A binder for this site on an EthD family reductase faces a mixed chemical problem. The surface is mostly helical, with arginines and acidic side chains lying close to leucine, proline and glycine. Covering the nonpolar parts means displacing water, while any charge buried along the way needs a partner to replace the water it loses.

Target sequence: MLTLCAYYEGDVPEGDRQRFDDHVRNIHLPLVARYPGLHSLRYHRGTPWNGAGPDHYLAFELGFASRADFDRAMASDIRRQAREDVGNFLPLFRGTVRHVLHETDDIPVPG

The starting design is a 92-residue minibinder with three helices: SNMSLSEMIFQLKKIIYYLELQVQIGDDDLPDWVPEEYRDEEKLLEDAIKLLDEVGEELKKYDEKAPDYKKFLKDFEEMKEAIKELYEKINK

The two are predicted to dock like this:
Amino acid sequence: MLTLCAYYEGDVPEGDRQRFDDHVRNIHLPLVARYPGLHSLRYHRGTPWNGAGPDHYLAFELGFASRADFDRAMASDIRRQAREDVGNFLPLFRGTVRHVLHETDDIPVPG
Amino acid sequence: SNMSLSEMIFQLKKIIYYLELQVQIGDDDLPDWVPEEYRDEEKLLEDAIKLLDEVGEELKKYDEKAPDYKKFLKDFEEMKEAIKELYEKINK
Repeated sequence: MLTLCAYYEGDVPEGDRQRFDDHVRNIHLPLVARYPGLHSLRYHRGTPWNGAGPDHYLAFELGFASRADFDRAMASDIRRQAREDVGNFLPLFRGTVRHVLHETDDIPVPG
Repeated sequence: SNMSLSEMIFQLKKIIYYLELQVQIGDDDLPDWVPEEYRDEEKLLEDAIKLLDEVGEELKKYDEKAPDYKKFLKDFEEMKEAIKELYEKINK
């Protein structure tokens, strides 16, 4: 399984936060959900840990069952549209966006 | 037009985003997802300078006691510096 994460490391100024968050939830994420070959989609909001942080404002987590599914998604017109849509909210963000591709193994949790 | 100061600032931030992308990547290598209206570097810079002037004039009329005034002023000063740097890089 491959997992592509986008970490938004920084903050959105308070007066811009509603516009940023609403666009991400109502426009951007529904578009990403249409990626061909996408297995799972998670949206993480950073929260403090041990009185420190958070290190990222938000993260997108895109799961793919195989490399072939990942390649199909990355070559799609839906991905092109999603990249175009970033210009509708990223200008409000103060910080950096870091992408990390993971090889993911699920570890069974004892029940 | 009928844009609020907040909307003018947002549109200007968007123009700056595409200008910075073009300076970083180079206009011969722009990805196919960049909208056509954001591909003309010279026009974008002209639009940015014009819109920056308009934001500045609206700020002069804005209520300095409003809770969002300090944010708008900070945005204006940051965008002014960004456009100055872009102008120098593009026209050196």

All structures and effects on binding described here come from computer prediction, and none is a laboratory measurement. Each mutant is made from and compared with the parent, meaning the best design so far. Changes are always in the binder.

## Mutant 1: position 10

What does F10→E, in helix 1, do to predicted binding?

Result: The mutant is a far poorer predicted binder. In the parent, the F10 ring rests against the target's R19, N88 and L92, whereas the mutant has no reliable placement on the target. Glutamate could in principle pair with arginine, but it probably cannot replace the ring's broad nonpolar surface, and burying a charge beside leucine is costly.

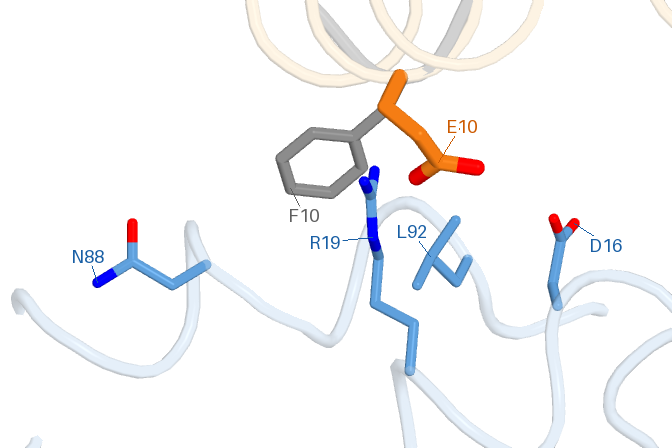
F10→E is overlaid on the parent's pose near target D16, R19, N88 and L92, with the old side chain gray, the new one orange and target residues blue. Here and below, any dashes link polar atoms that lie close in one sampled model; the discussion ignores those that don't recur across predictions.

## Mutant 2: positions 14 and 78

How does the design fare with K14→M in helix 1 and E78→I in helix 3?

Result: It is a much poorer predicted binder, with no dependable bound arrangement. The parent's K14 hydrogen-bonds to target N88, and its E78 forms a salt bridge with target R94. Methionine and isoleucine lack the polar groups for these roles. Either loss could be responsible, since the changes come together.

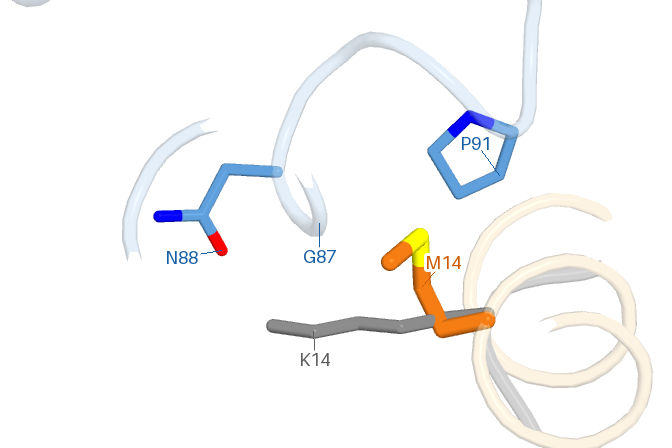
K14→M is superimposed on the parent's pose beside target G87, N88 and P91.

## Mutant 3: positions 6 and 74

What follows from S6→A in helix 1 together with K74→S in helix 3?

Result: This mutant is a better predicted binder. Neither original residue holds a steady contact, while the new A6 just grazes target R19 and S74 grazes target R94. Alanine favors a helix, and removing lysine may ease repulsion near R94, though neither effect is isolated. Both changes pass into the new parent.

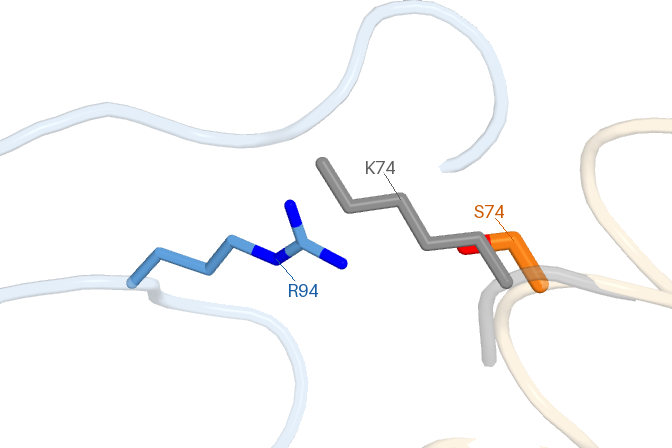
K74→S is shown with target R94.

## Mutant 4: positions 13 and 33

What happens when K13→V in helix 1 accompanies W33→N in the loop after it?

Result: The pair makes a far poorer predicted binder. The parent's K13 forms a salt bridge with target D16, and its W33 lies against target R80, R83 and E84. Valine has no charge, and asparagine is too small to cover those long side chains as tryptophan does. The mutant has no trustworthy pose, and this comparison cannot divide the blame.

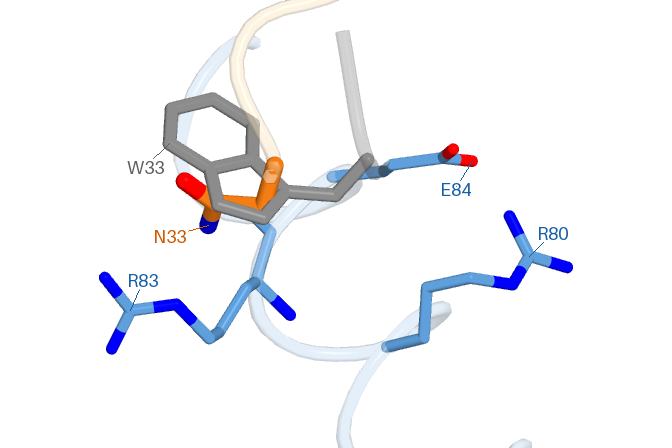
W33→N is shown with target R80, R83 and E84.

## Mutant 5: position 13

What does K13→V do on its own?

Result: Again the mutant is a much poorer predicted binder. Even with W33 intact, it cannot be placed on the target with confidence. The likely cause is the lost salt bridge to target D16, although valine is also less suited to a helix. K13→V could account for mutant 4 by itself, so the cost of W33→N remains unknown.

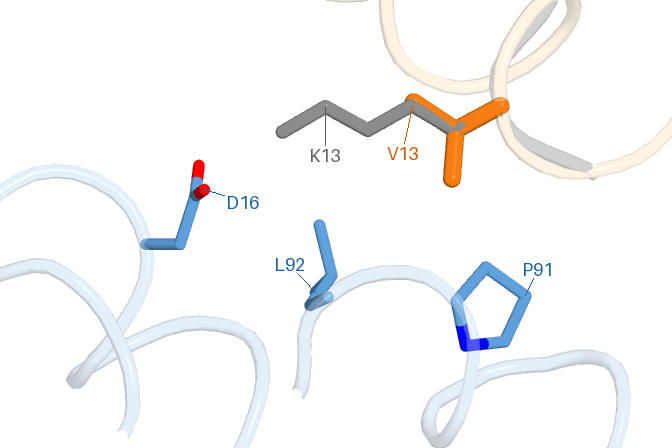
K13→V is overlaid on the parent's pose near target D16, P91 and L92.

## Mutant 6: position 20

How does E20→N, in helix 1, affect the design?

Result: It gives a far better predicted binder. Neither glutamate nor asparagine makes steady contact with the target here, so the contacts do not explain the gain. Removing a negative charge might alter longer-range electrostatics or the way the binder's own helices settle. N20 is carried forward.

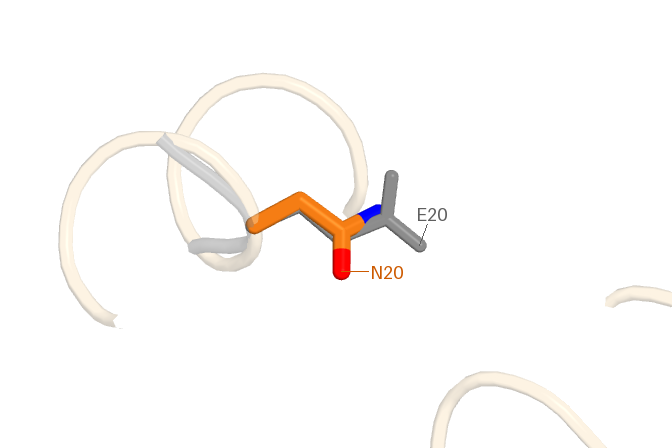
E20→N is shown with no target residue near enough to draw.

## Mutant 7: positions 7, 33 and 78

What is the combined effect of E7→P in helix 1, W33→Y in the loop and E78→D in helix 3?

Result: Together they yield a far poorer predicted binder. Y33 keeps tryptophan's packing against target R80, R83 and E84 and adds a hydrogen bond to R83, while D78 still pairs with target R94. P7, however, loses the salt bridge that E7 makes with target R19. Proline also lacks the backbone NH that a helix uses, making it the leading suspect, though it is not tested alone.

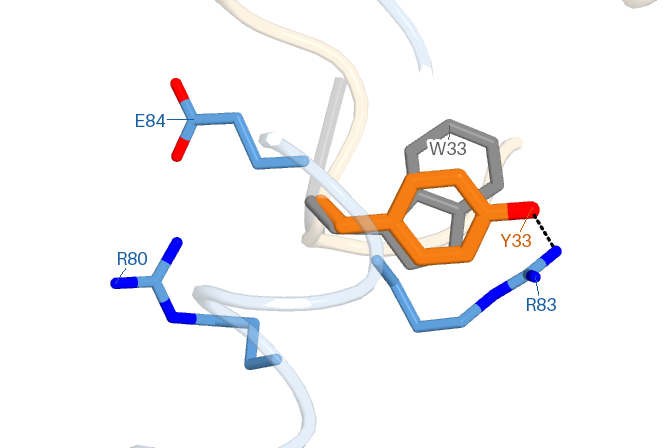
W33→Y is shown beside target R80, R83 and E84.

## Mutant 8: positions 10 and 71

Where do F10→M in helix 1 and K71→E in helix 3 leave the design?

Result: They leave it a much poorer predicted binder, without a convincing pose. Methionine is nonpolar but lacks the flat ring that F10 sets against target R19, N88 and L92. The parent's K71 touches target G15 and pairs with D16, so glutamate would turn attraction into repulsion. Either change, or both, may cause the drop.

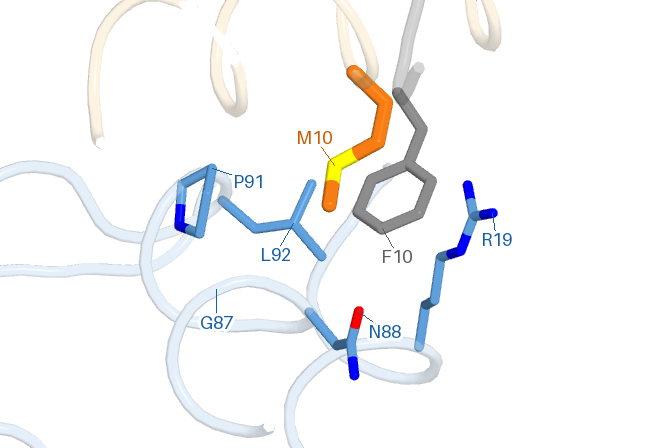
F10→M is shown among target R19, G87, N88, P91 and L92.

## Mutant 9: positions 9, 17 and 22

What comes of I9→V, Y17→W and Q22→L, all in helix 1?

Result: The mutant is a better predicted binder. Y17 lies on target G87, L90 and P91, and the larger W17 covers these and reaches V86 too. The binder's Y18 also comes to rest on target G87, while a salt bridge between binder D75 and target R94 is lost.

Glycine has no side chain, leaving room for a broad ring to approach the target's helix. W17 is therefore a plausible source of the gain, but positions 9 and 22, which have no steady target contact before or after, could contribute indirectly. All three changes join the parent.

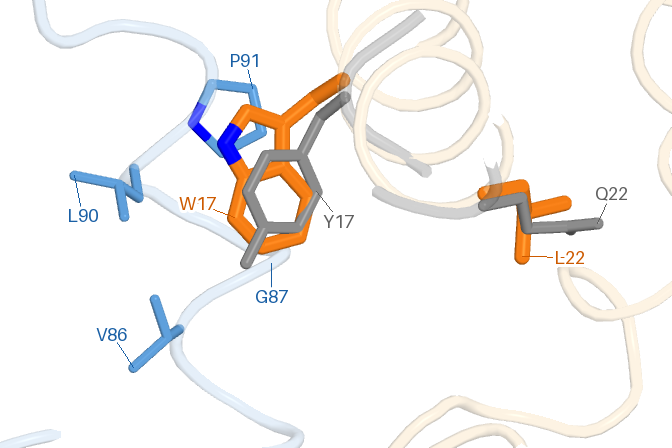
Y17→W and Q22→L are shown with target V86, G87, L90 and P91.

## Mutant 10: positions 32 and 35

How do the loop changes D32→E and P35→N play out?

Result: A far poorer predicted binder emerges, with no reliable docking. In the parent, D32 rests on target R80 and P35 on target E84. Glutamate keeps the charge but lengthens the side chain, and asparagine removes proline's restraint on the backbone. The loop's shape may matter, though the two effects cannot be separated.

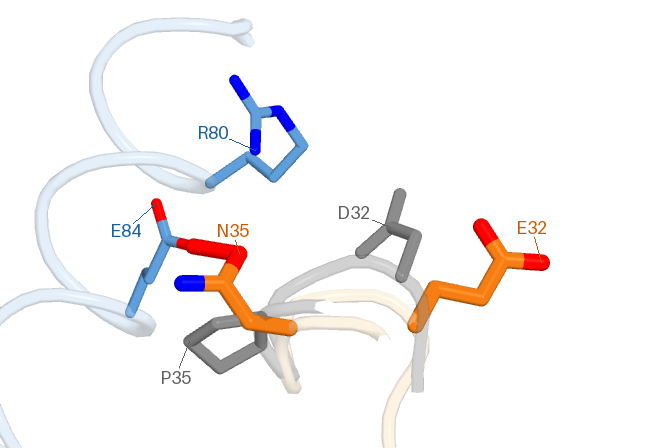
P35→N and D32→E are shown with target R80 and E84.

## Mutant 11: position 50

What does the charge reversal K50→E do in helix 2?

Result: The mutant is about as good a predicted binder as its parent. Neither residue has a steady target contact, which fits the indifference to charge here. The parent keeps K50.

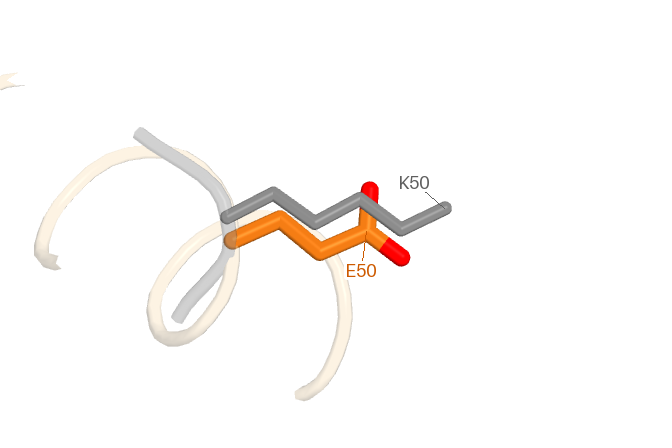
K50→E is shown with no target residue within drawing range.

## Mutant 12: positions 14 and 18

How does helix 1 respond to K14→Q with Y18→W?

Result: This design is a much poorer predicted binder and has no confidently modelled position. The parent's K14 hydrogen-bonds to target N88 and lies against P91, while Y18 sits on target G87. Glutamine can hydrogen-bond but is shorter and uncharged, and tryptophan may crowd position 18. Both mutants that replace K14 fare badly, which suggests that lysine matters, but each carries another change.

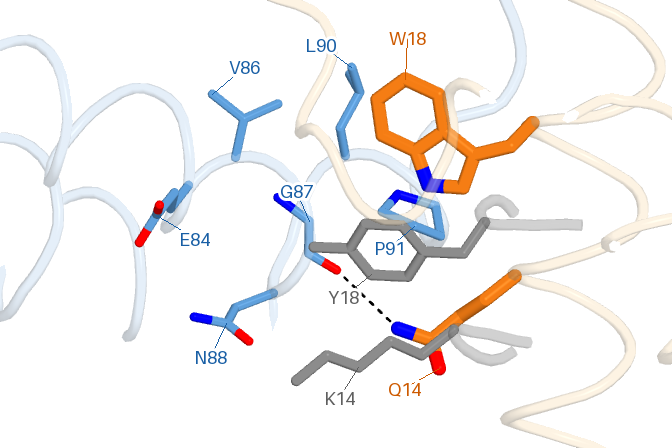
K14→Q and Y18→W are shown near target E84, V86, G87, N88, L90 and P91.

## Mutant 13: positions 28, 60 and 77

What is the effect of D28→E in the loop, K60→E in helix 2 and E77→K in helix 3?

Result: The mutant and parent are comparable predicted binders. None of these positions steadily touches the target with either side chain, which may be why even the charge reversals are tolerated together. The changes are not kept.

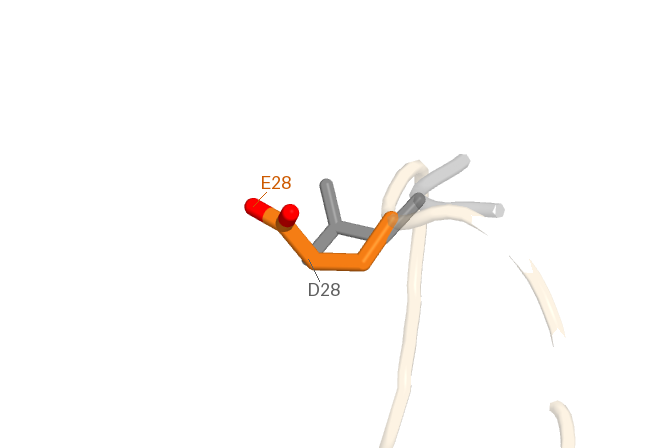
D28→E is shown without target residues, as none lies close by.

## Mutant 14: position 6

What happens with A6→E in helix 1?

Result: It is neither a better nor a poorer predicted binder to any clear degree. Alanine only brushes target R19, whereas glutamate forms a salt bridge with it. The new pair may add little because binder E7 already engages that arginine, and pairing costs both charges some hydration. A6 stays.

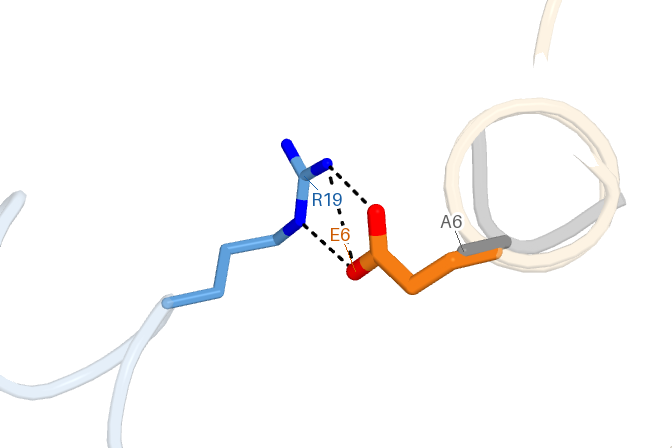
A6→E is shown beside target R19.

## Mutant 15: positions 17 and 20

What if W17→Y and N20→E restore two starting residues in helix 1?

Result: The reversion is a far poorer predicted binder. Y17 touches target G87 and P91 but lacks tryptophan's reach to V86 and L90, and binder Y18 leaves G87. Binder K13 gains packing on target P91 and binder D75 regains its bridge to target R94, without making up the loss.

E20 still has no steady contact. Given mutant 6, its return could explain much of the drop, so this pair does not establish the separate worth of W17.

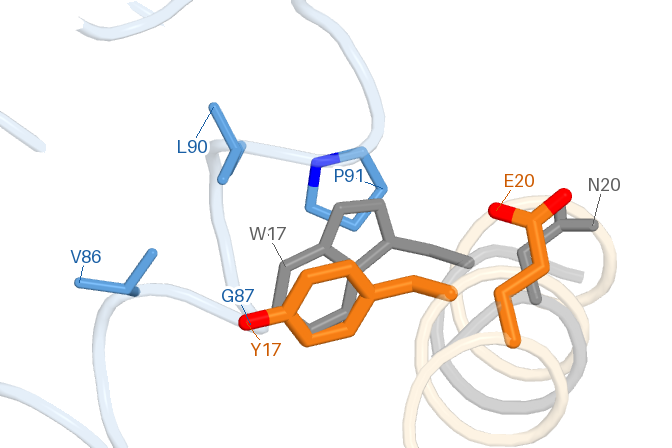
W17→Y and N20→E are shown with target V86, G87, L90 and P91.

## Mutant 16: positions 7 and 10

How do E7→Q and F10→Y in helix 1 compare with the parent?

Result: They make a poorer predicted binder, though the drop is not among the large ones. Y10 preserves the ring's packing on target R19, N88 and L92 and adds a hydrogen bond to the N88 backbone. Neutral Q7 gives up the salt bridge and only skims R19. That loss may outweigh the new bond, or the hydroxyl may carry a burial cost of its own.

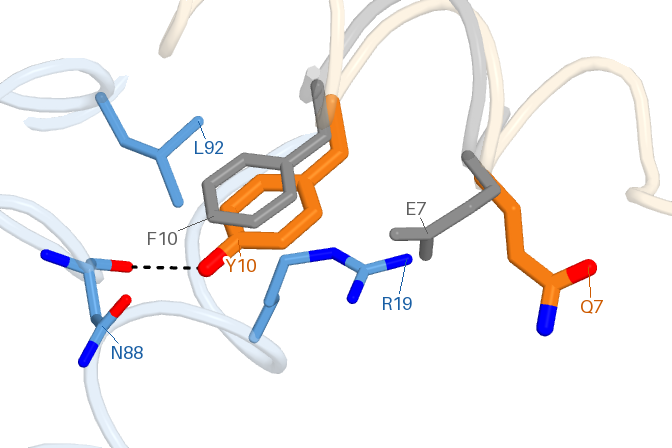
F10→Y and E7→Q are shown with target R19, N88 and L92.

## Mutant 17: positions 17 and 32

What results from W17→S in helix 1 plus D32→E in the loop?

Result: The mutant is a far poorer predicted binder, lacking any dependable pose. Serine is too small to cover target V86, G87, L90 and P91 as W17 does, which is a likely cause. However, D32→E alters a residue resting on target R80 and also appears in mutant 10, so it may share responsibility. The parent is retained.

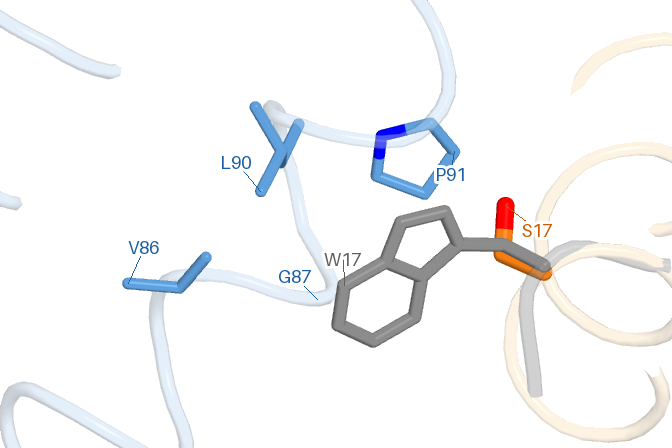
W17→S is superimposed on the parent's pose near target V86, G87, L90 and P91.

## What this target asks of a binder

The best design overall is mutant 9, which carries S6→A, I9→V, Y17→W, E20→N, Q22→L and K74→S. It is a far better predicted binder than the starting design, and its interface is modelled with confidence.

Final sequence: SNMSLAEMVFQLKKIIWYLNLLVQIGDDDLPDWVPEEYRDEEKLLEDAIKLLDEVGEELKKYDEKAPDYKKFLSDFEEMKEAIKELYEKINK

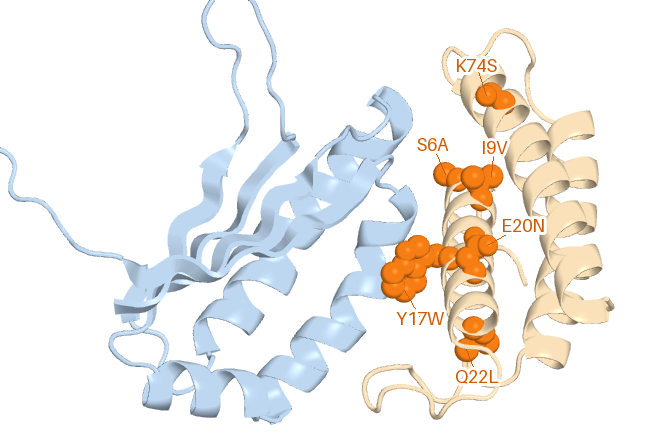
The whole final complex is shown with the target pale blue, the binder pale orange and side chains that differ from the start as orange spheres.

The predictions favor an aromatic face on the binder's helix 1. F10 covers target R19, N88 and L92, W17 spreads over target V86, G87, L90 and P91, and Y18 adds packing on G87. In the loop, the favored design keeps D32 against target R80, W33 against R83 and E84, and P35 against E84, although none of these is tested alone.

Around the rings, the predictions favor complementary polar groups: lysines at binder positions 13 and 71 for target D16, lysine at 14 for target N88, and glutamates at 7 and 78 for target R19 and R94. Of these, only K13 has a single change to support it. Asparagine is strongly favored over glutamate at binder position 20, for reasons the contacts do not reveal.

The clearest changes to avoid are glutamate in place of F10 and valine in place of K13. Combined changes also caution against proline at 7, an acid at 71, a small residue at 17 and reshaping the loop. Another salt bridge to target R19 brings no clear predicted gain, and neither do the charge swaps tried away from the interface.